The binder covers a stretch of strands and an adjoining loop on a cadherin domain of human protocadherin Fat 4. The strands mix aromatic rings with threonines, asparagines and a lysine, while the loop, at the end of the chain, carries more rings and two glutamates.

Target sequence: LKSKYFTPVTKNVKVGTKLIRVTAIDDKDFGLNSEVEYFISNDNHLGKFKLDNDTGWISVASSLISDLNQNFFITVTAKDKGNPPLSSQATVHITVTEENYHTPEF

Starting binder, a nanobody: QWQLVESGGGLVQAGGSLRLSCTASGFTYPPFAMGWYRQTAGNEREWVAFILVNGYSEYADSVKGRFTISRDNAKNTVYLQMNSLKPEDTAVYYCAAYKPRGHFVKLDEPAYWGQGTPVTVSS

Structure prediction before any mutation:
């Protein structure tokens, strides 16, 4: 499998909520202490989510109340400042649910 | 202590079917994702399918259209219905769960494994 993240989110989530942070797949592939920039390179989220280019956090950008049962797939590219730049990708799968799922615990 | 217990493996002729089961215990809530992997001698485990807590599933290309993964969250059980079996499907099949990272999982990092159930498909 390629790097994939999955998180469920309630349709009632507050706009601005941080959902998930995407990090570089393998720190060994990027220079030590190099700044890494994140950007969305493919998505179907129609402005519902935003990505912090410096930290890799994805957050809710608009209401999800009308998106129950929707599946959003966001491809995030991490790119260092090398010459040539090194890059990697991850997919974030977000599904909108009626209720909060509980974190699995022992 | 957590546990994943597979069952349903065995010997079957090519073209036949088997249904594997995996029951998860020791989790307070259903895992966000569970999957099936398989392994032949001398090779690394190969991903077969995963299923998310909401029922969304994906399959490896080699099994699409023949295998169906499903889950019963009330029983913490995941199933793999394997139809139209081929000799190439012969392997030990492992149930897996993914380590929760707060409110998400990484689907490329299976962390919890069952003991495996052997499947042999004869020609």
């Amino acid at each position: 499998l390629k790097s994939k993240y999955f998180t469920p989110v309630t349709k009632n989530v507050k706009v601005g909520t941080k959902l998930i942070r995407v990090t570089a797949i393998d720190d060994k592939d990027f220079g030590l202490n190099s700044e890494v920039e994140y950007f969305i390179s493919n998505d179907n989220h129609l402005g519902k989510f935003k990505l912090d280019n410096d930290t890799g956090w994805i957050s809710v950008a608009s209401s999800l109340i009308s998106d129950l049962n929707q599946n959003f797939f966001i491809t995030v590219t991490a790119k260092d400042k090398g010459n040539p730049p090194l890059s990697s990708q991850a997919t974030v799968h977000i599904t909108v649910t009626e209720e909060n799922y509980h974190t699995p615990e022992f | 202590q957590w546990q994943l217990v597979e069952s349903g493996g065995g010997l079957v002729q090519a073209g036949g079917s088997l249904r594997l089961s995996c029951t998860a215990s020791g989790f307070t809530y259903p895992p966000f994702a569970m999957g099936w992997y398989r392994q032949t001698a001398g090779n690394e485990r190969e991903w077969v399918a995963f299923i998310l807590v909401n029922g969304y599933s994906e399959y490896a290309d080699s099994v699409k259209g023949r295998f169906t993964i499903s889950r019963d969250n009330a029983k913490n059980t995941v199933y793999l219905q394997m139809n139209s079996l081929k000799p190439e499907d012969t392997a030990v099949y492992y149930c897996a769960a993914y380590k929760p990272r707060g409110h998400f999982v990484k689907l490329d990092e299976p962390a919890y494994w069952g003991q495996g159930t052997p499947v042999t498909v004869s020609s």

Every structure and every change in binding described here is computed, not measured. Numbering runs sequentially along each chain, following no antibody scheme, and residues are the binder's unless marked as the target's.

## Positions 27 and 31

What happens when CDR1 takes two replacements, Phe27 to Ile and Pro31 to Arg? Computed binding goes down sharply, and the start remains the running best. Phe27 originally rests against target Phe106, and Pro31 grazes target Pro104. The variant cannot be placed reliably, so the loss of a ring or of proline's stiffness is only a possible cause.

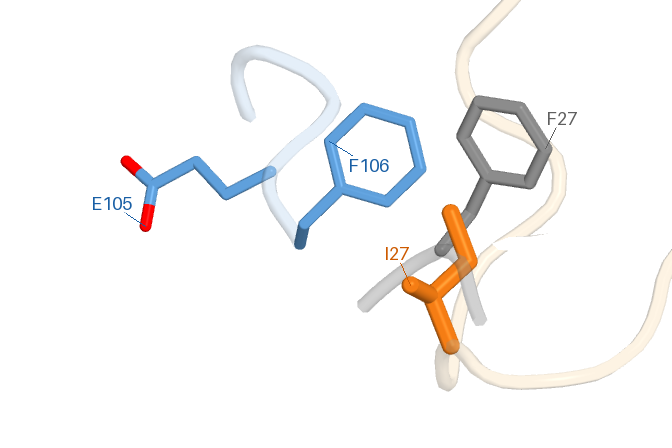
Phe27 to Ile is overlaid on the earlier pose near target Glu105 and Phe106, with the old side chain gray, the new one orange and target residues blue. These views use one predicted model apiece and draw its polar contacts as dashes; a bond that most other predictions lack is treated as absent in the text.

## Positions 33 and 104

How about Ala33 to Met in CDR1, with Phe104 to Pro in CDR3? Computed binding goes up, and both replacements enter the running best. Met33 reaches target Phe6, where alanine has no steady contact. Pro104 keeps target Tyr5 and Ile20 but loses Thr7. The pose also shifts, and Pro30 gains a backbone hydrogen bond to target Tyr101. Methionine's added nonpolar packing may help, though neither replacement is tested alone.

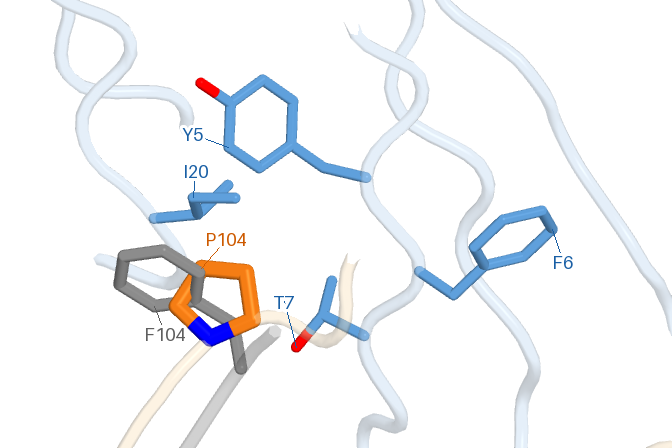
Phe104 to Pro is shown with target Tyr5, Phe6, Thr7 and Ile20.

## Positions 54 and 56

What do Asn54 to Asp and Tyr56 to Phe do in CDR2? They send computed binding far down. Asp54 retains a hydrogen bond to target Asn71 but loses one to the backbone of target Asn69, along with packing against target Thr95. Phe56 keeps its neighbors and adds target Phe73. A plausible cause is that aspartate, unlike asparagine, cannot donate a side-chain hydrogen bond.

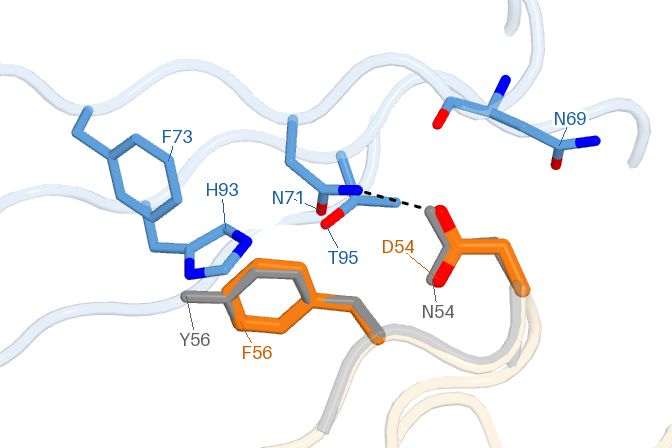
Asn54 to Asp and Tyr56 to Phe appear among target Asn69, Asn71, Phe73, His93 and Thr95.

## Positions 33 and 53

Where do Met33 to Lys and, in CDR2, Val53 to Ile lead? Computed binding drops steeply. In the running best, Met33 lies against target Phe6, and Val53 brushes target Thr97 and Tyr101. The variant has no dependable pose, but burying lysine's charge in a nonpolar contact could be costly.

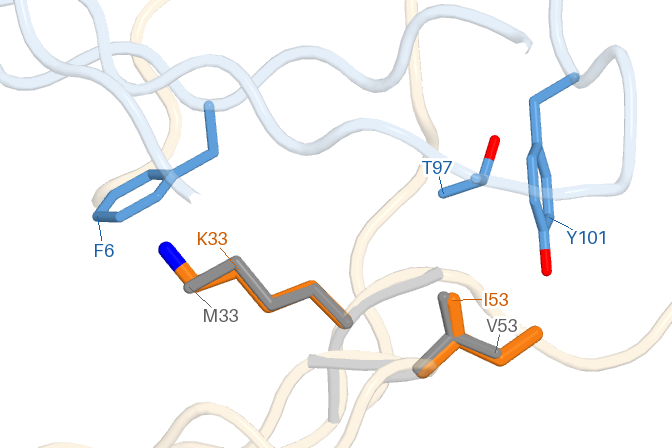
Met33 to Lys and Val53 to Ile are overlaid on the earlier pose near target Phe6, Thr97 and Tyr101.

## Positions 56 and 101

And Tyr56 to Leu, paired with Arg101 to Lys in CDR3? Computed binding goes down. Leu56 still meets target Asn71 but gives up His93, while position 101 trades packing against target Pro104 for a faint touch on His102. Both side chains are smaller, and either lost contact could matter.

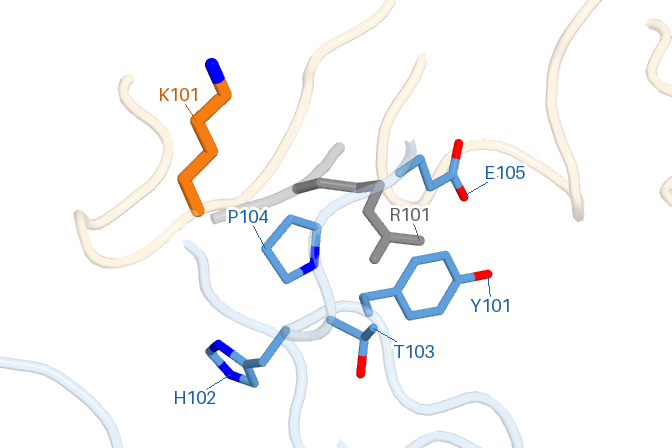
Arg101 to Lys is shown beside the target loop from Tyr101 to Glu105.

## Positions 102, 103 and 104

What comes of three neighboring CDR3 replacements, Gly102 to Asn, His103 to Gly and Pro104 to Phe? Computed binding rises, making this variant the running best. Phe104 adds target Ile25 to Tyr5 and Ile20, a hydrophobic patch that should suit a broad ring. Gly103 skims target Phe6, Thr7 and Pro8, whereas histidine has no steady partner, and position 102 has none before or after. The gain belongs to the three together.

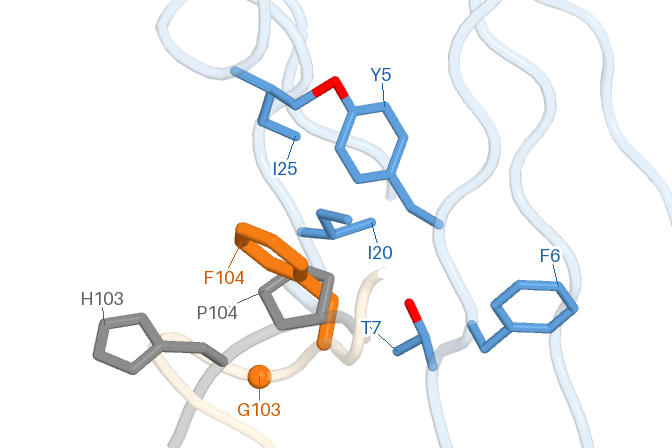
Pro104 to Phe and His103 to Gly appear with target Tyr5, Phe6, Thr7, Ile20 and Ile25.

## Positions 52 and 58

How does CDR2 respond to Leu52 to Ile and Glu58 to Gln? The result is a large fall in computed binding, with no trustworthy pose. Beforehand, Leu52 lightly touches target Phe6, Asn71, His93 and Thr95, and Glu58 forms a salt bridge with target Lys4. Neutral glutamine cannot supply that charge pairing, which may explain part of the fall.

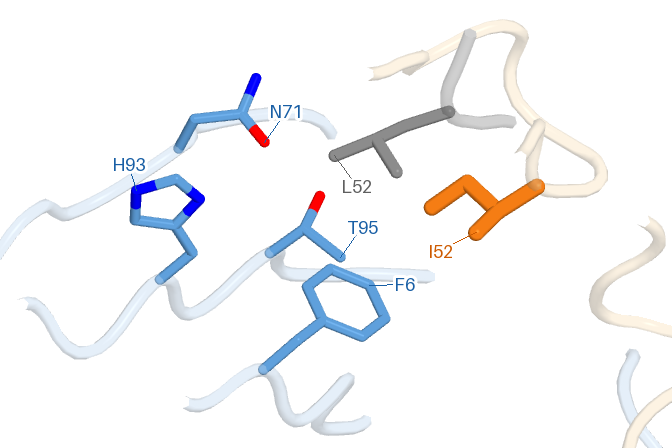
Leu52 to Ile is shown with target Phe6, Asn71, His93 and Thr95.

## Positions 29, 104 and 107

Which way do Tyr29 to Phe, Phe104 to Ile and Leu107 to Gln move the design? Computed binding goes a long way down, and the variant's placement is uncertain. In the running best, Tyr29 in CDR1 meets target Glu99, Phe104 covers its hydrophobic patch, and Leu107 in CDR3 grazes target Phe6. Isoleucine may cover that patch less well, but its effect cannot be separated.

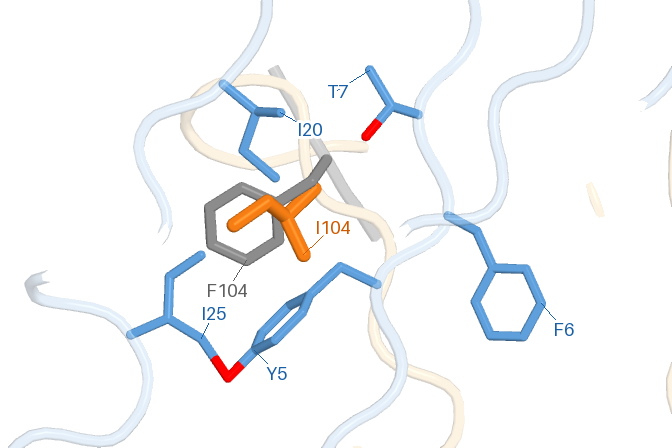
Phe104 to Ile is overlaid on the earlier pose near target Tyr5, Ile20 and Ile25.

## Positions 29, 58 and 103

What of Tyr29 to Asn, Glu58 to Trp and Gly103 to Lys? Computed binding falls heavily, and no reliable pose emerges. Asparagine may not reach target Glu99 as tyrosine does, tryptophan cannot form the salt bridge to target Lys4, and lysine adds bulk where glycine skims the target strand. Any of these could contribute.

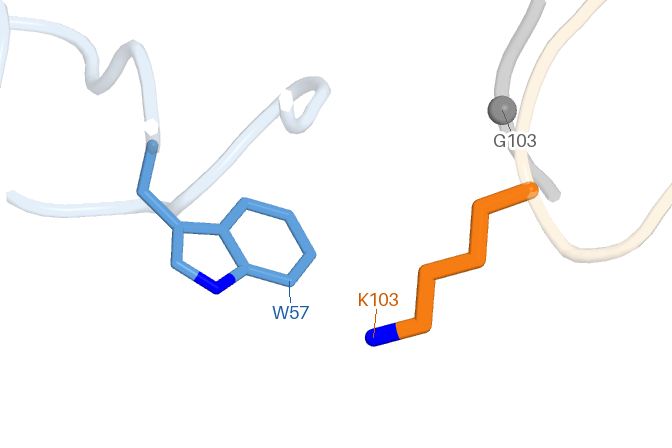
Gly103 to Lys is shown with target Trp57.

## Positions 32, 104 and 107

How does a variant with Phe32 to Glu, Phe104 to Tyr and Leu107 to Gln fare? Its computed binding is far lower, and its pose is unresolved. Phe32 in CDR1 normally nestles among target Phe6, Thr7, Pro8, Thr95, Thr97 and Tyr101. A carboxylate probably suits that uncharged hollow poorly, although the other replacements also add polarity near nonpolar target surfaces.

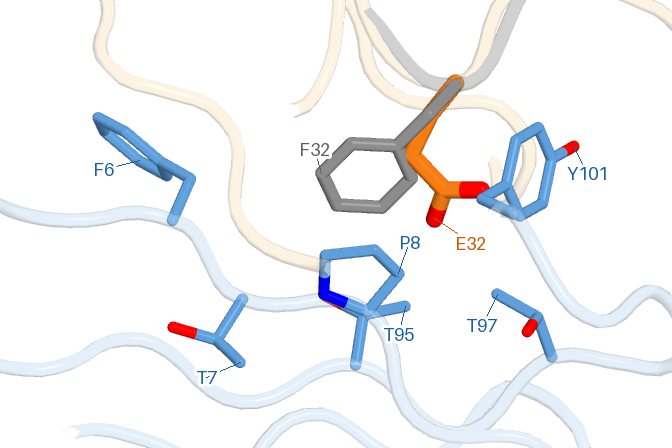
Phe32 to Glu is overlaid on the earlier pose among target Phe6, Pro8, Thr95 and Tyr101.

## Positions 32, 50 and 52

What follows from Phe32 to Met, Phe50 to Tyr and Leu52 to Trp? Computed binding goes down steeply. Methionine removes the ring from the hollow, Tyr50 adds a hydroxyl where CDR2 meets target Phe6, and Trp52 adds bulk nearby. Lost packing and crowding are both plausible, but there is no credible pose to check them against.

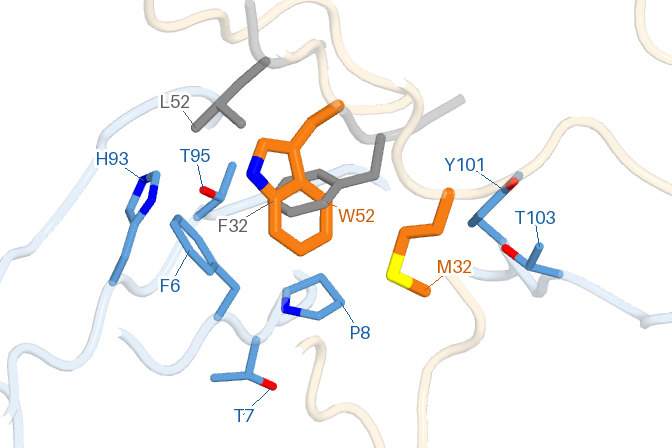
Phe32 to Met and Leu52 to Trp appear with target Phe6, Pro8, His93, Thr95 and Tyr101.

## Positions 54, 100 and 103

Do Asn54 to Tyr, Pro100 to Glu and Gly103 to Thr help or hurt? They bring computed binding down by a wide margin. In a shifted pose, Tyr54 lies against target Pro8, Thr95, Thr97 and Tyr101, without asparagine's hydrogen bonds to target Asn69 and Asn71. Glu100 in CDR3 loses proline's contact with target Pro8. Thr103 gains packing and a backbone hydrogen bond with target Phe6, apparently too little to compensate.

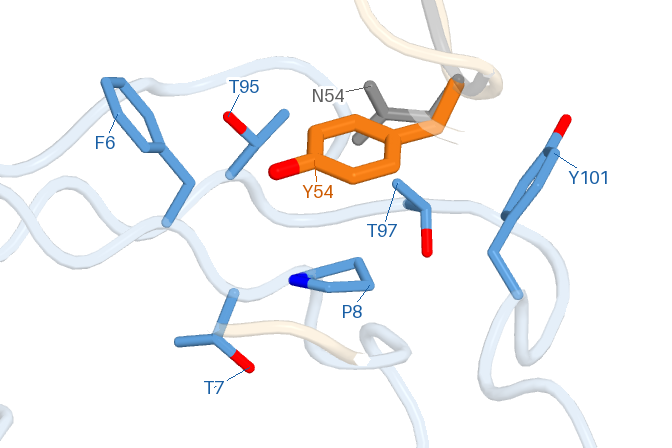
Asn54 to Tyr is shown near target Pro8, Thr95, Thr97 and Tyr101, with the old binder overlaid on the new pose.

## Positions 32, 33 and 103

What if the replacements are Phe32 to Leu, Met33 to Trp and Gly103 to Phe? Down goes computed binding, and by a lot. All three original residues touch target Phe6, glycine only lightly. Leucine may underfill the hollow while the new aromatic side chains crowd its edge, though the variant cannot be positioned well enough to tell.

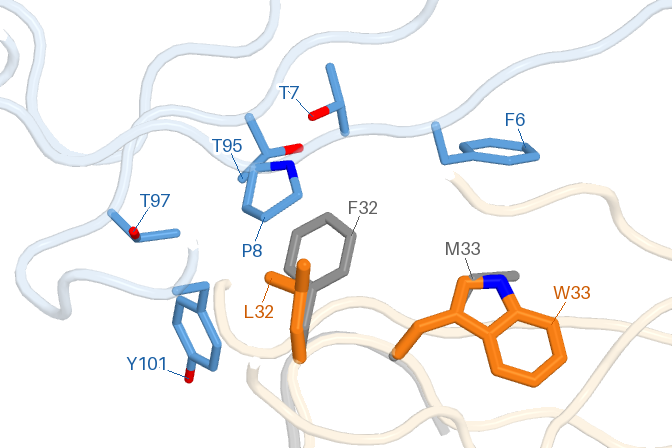
Phe32 to Leu and Met33 to Trp appear with target Phe6, Pro8, Thr95 and Tyr101.

## Positions 29 and 53

What is the effect of Tyr29 to Pro with Val53 to Phe? Computed binding declines. Position 29 exchanges target Glu99 for Tyr101, which Phe53 only grazes despite its size. Elsewhere, CDR3 gains contacts with target Thr7, but Phe32 loses target Phe6, so the cost may lie partly beyond the replaced residues.

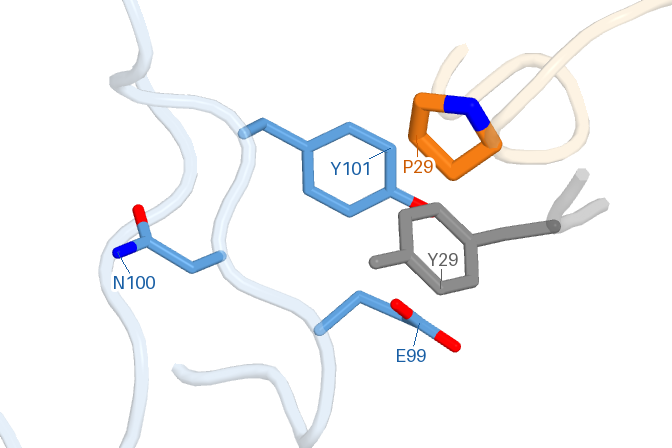
Tyr29 to Pro is shown with target Glu99, Asn100 and Tyr101.

## Positions 29 and 100

How do Tyr29 to Arg and Pro100 to Leu compare with the running best? Computed binding goes up, and both are carried forward. Arg29 keeps the contact with target Glu99, packs against target Tyr101 and forms a salt bridge with target Glu105. It also hydrogen bonds to the target backbone at Asn100, Tyr101 and Thr103, and to that threonine's side chain. A long, positive donor seems well matched to this acidic loop. Leu100 may contribute too, adding target Tyr101 and His102 to Pro8.

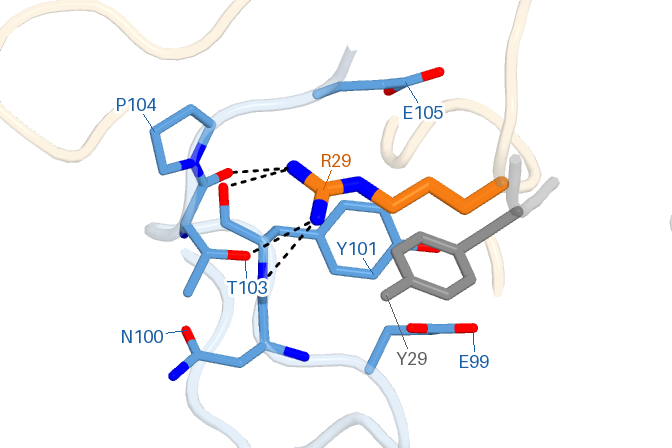
Tyr29 to Arg is shown with target Glu99, Asn100, Tyr101, Thr103 and Glu105.

## Positions 29, 53 and 104

Where do Arg29 to Tyr, Val53 to Ile and Phe104 to Tyr leave the design? With computed binding down. Tyr29 meets only target His102 in place of arginine's network. Ile53 settles against target Tyr101, while Tyr104 hydrogen bonds to the backbone of target Ala24 but loses Ile25. The missing loop bonds probably outweigh these additions.

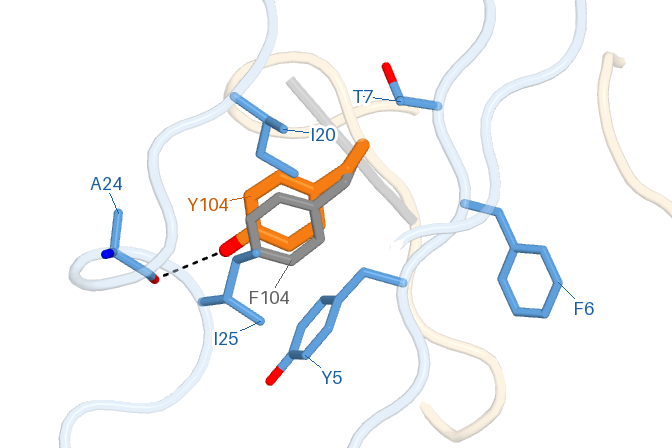
Phe104 to Tyr is shown with target Tyr5, Ile20, Ala24 and Ile25.

## Positions 29, 33 and 54

What about Arg29 to Met, Met33 to Leu and Asn54 to Tyr? Computed binding goes down sharply. Met29 still rests against target Glu99 and Tyr101 but makes none of arginine's polar bonds, and Leu33 retains target Phe6. Tyr54 contacts target Asn69, Thr95 and Thr97 without asparagine's hydrogen bonds. Packing alone seems a poor substitute at these polar sites.

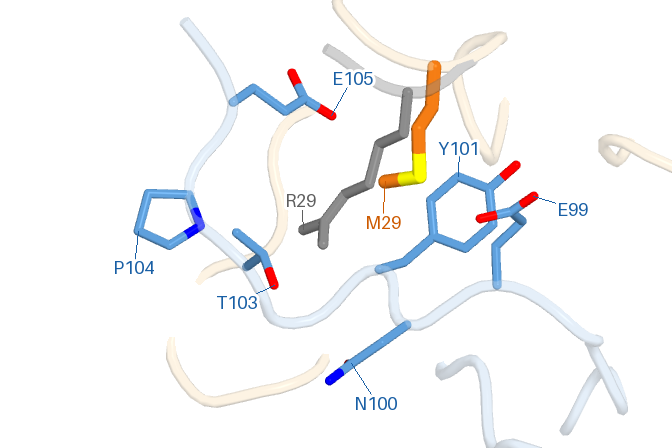
Arg29 to Met is shown with target Glu99, Asn100, Tyr101, Thr103 and Glu105.

## What the target wants

The best design overall is the variant that introduces Arg29 and Leu100, and it also differs from the start by Met33, Asn102 and Gly103. Its computed binding is far above the start's, and its interface is predicted with moderate confidence.

Its sequence: QWQLVESGGGLVQAGGSLRLSCTASGFTRPPFMMGWYRQTAGNEREWVAFILVNGYSEYADSVKGRFTISRDNAKNTVYLQMNSLKPEDTAVYYCAAYKLRNGFVKLDEPAYWGQGTPVTVSS

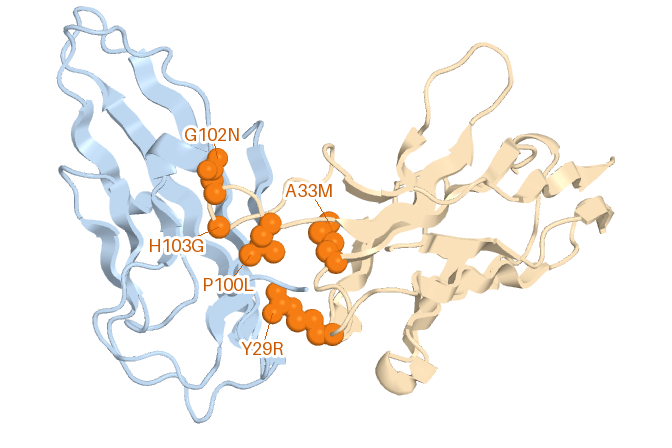
The whole complex is shown with the target pale blue, the binder pale orange and side chains that differ from the start as orange spheres.

Because every variant combines replacements, preferences at single positions remain inferences. At the center, the predictions favor nonpolar side chains: Phe32 in the hollow around target Pro8, Met33 and Phe50 against target Phe6, and Leu100 reaching target Tyr101 and His102. Alongside them, Phe104 covers target Tyr5, Ile20, Ala24 and Ile25.

Around this core, they favor specific polar partners: Arg29 for the target's loop backbone and Glu105, Asn54 for target Asn69 and Asn71, and Glu58 for target Lys4. They also favor keeping Tyr56 against target His93 and a small Gly103 beside target Thr7. The changes they suggest avoiding are charges in the nonpolar core, loss of the ring at position 32, added bulk at 52 or 103, and replacements that give up the hydrogen bonds or salt bridges at 29, 54 and 58, even in exchange for more packing.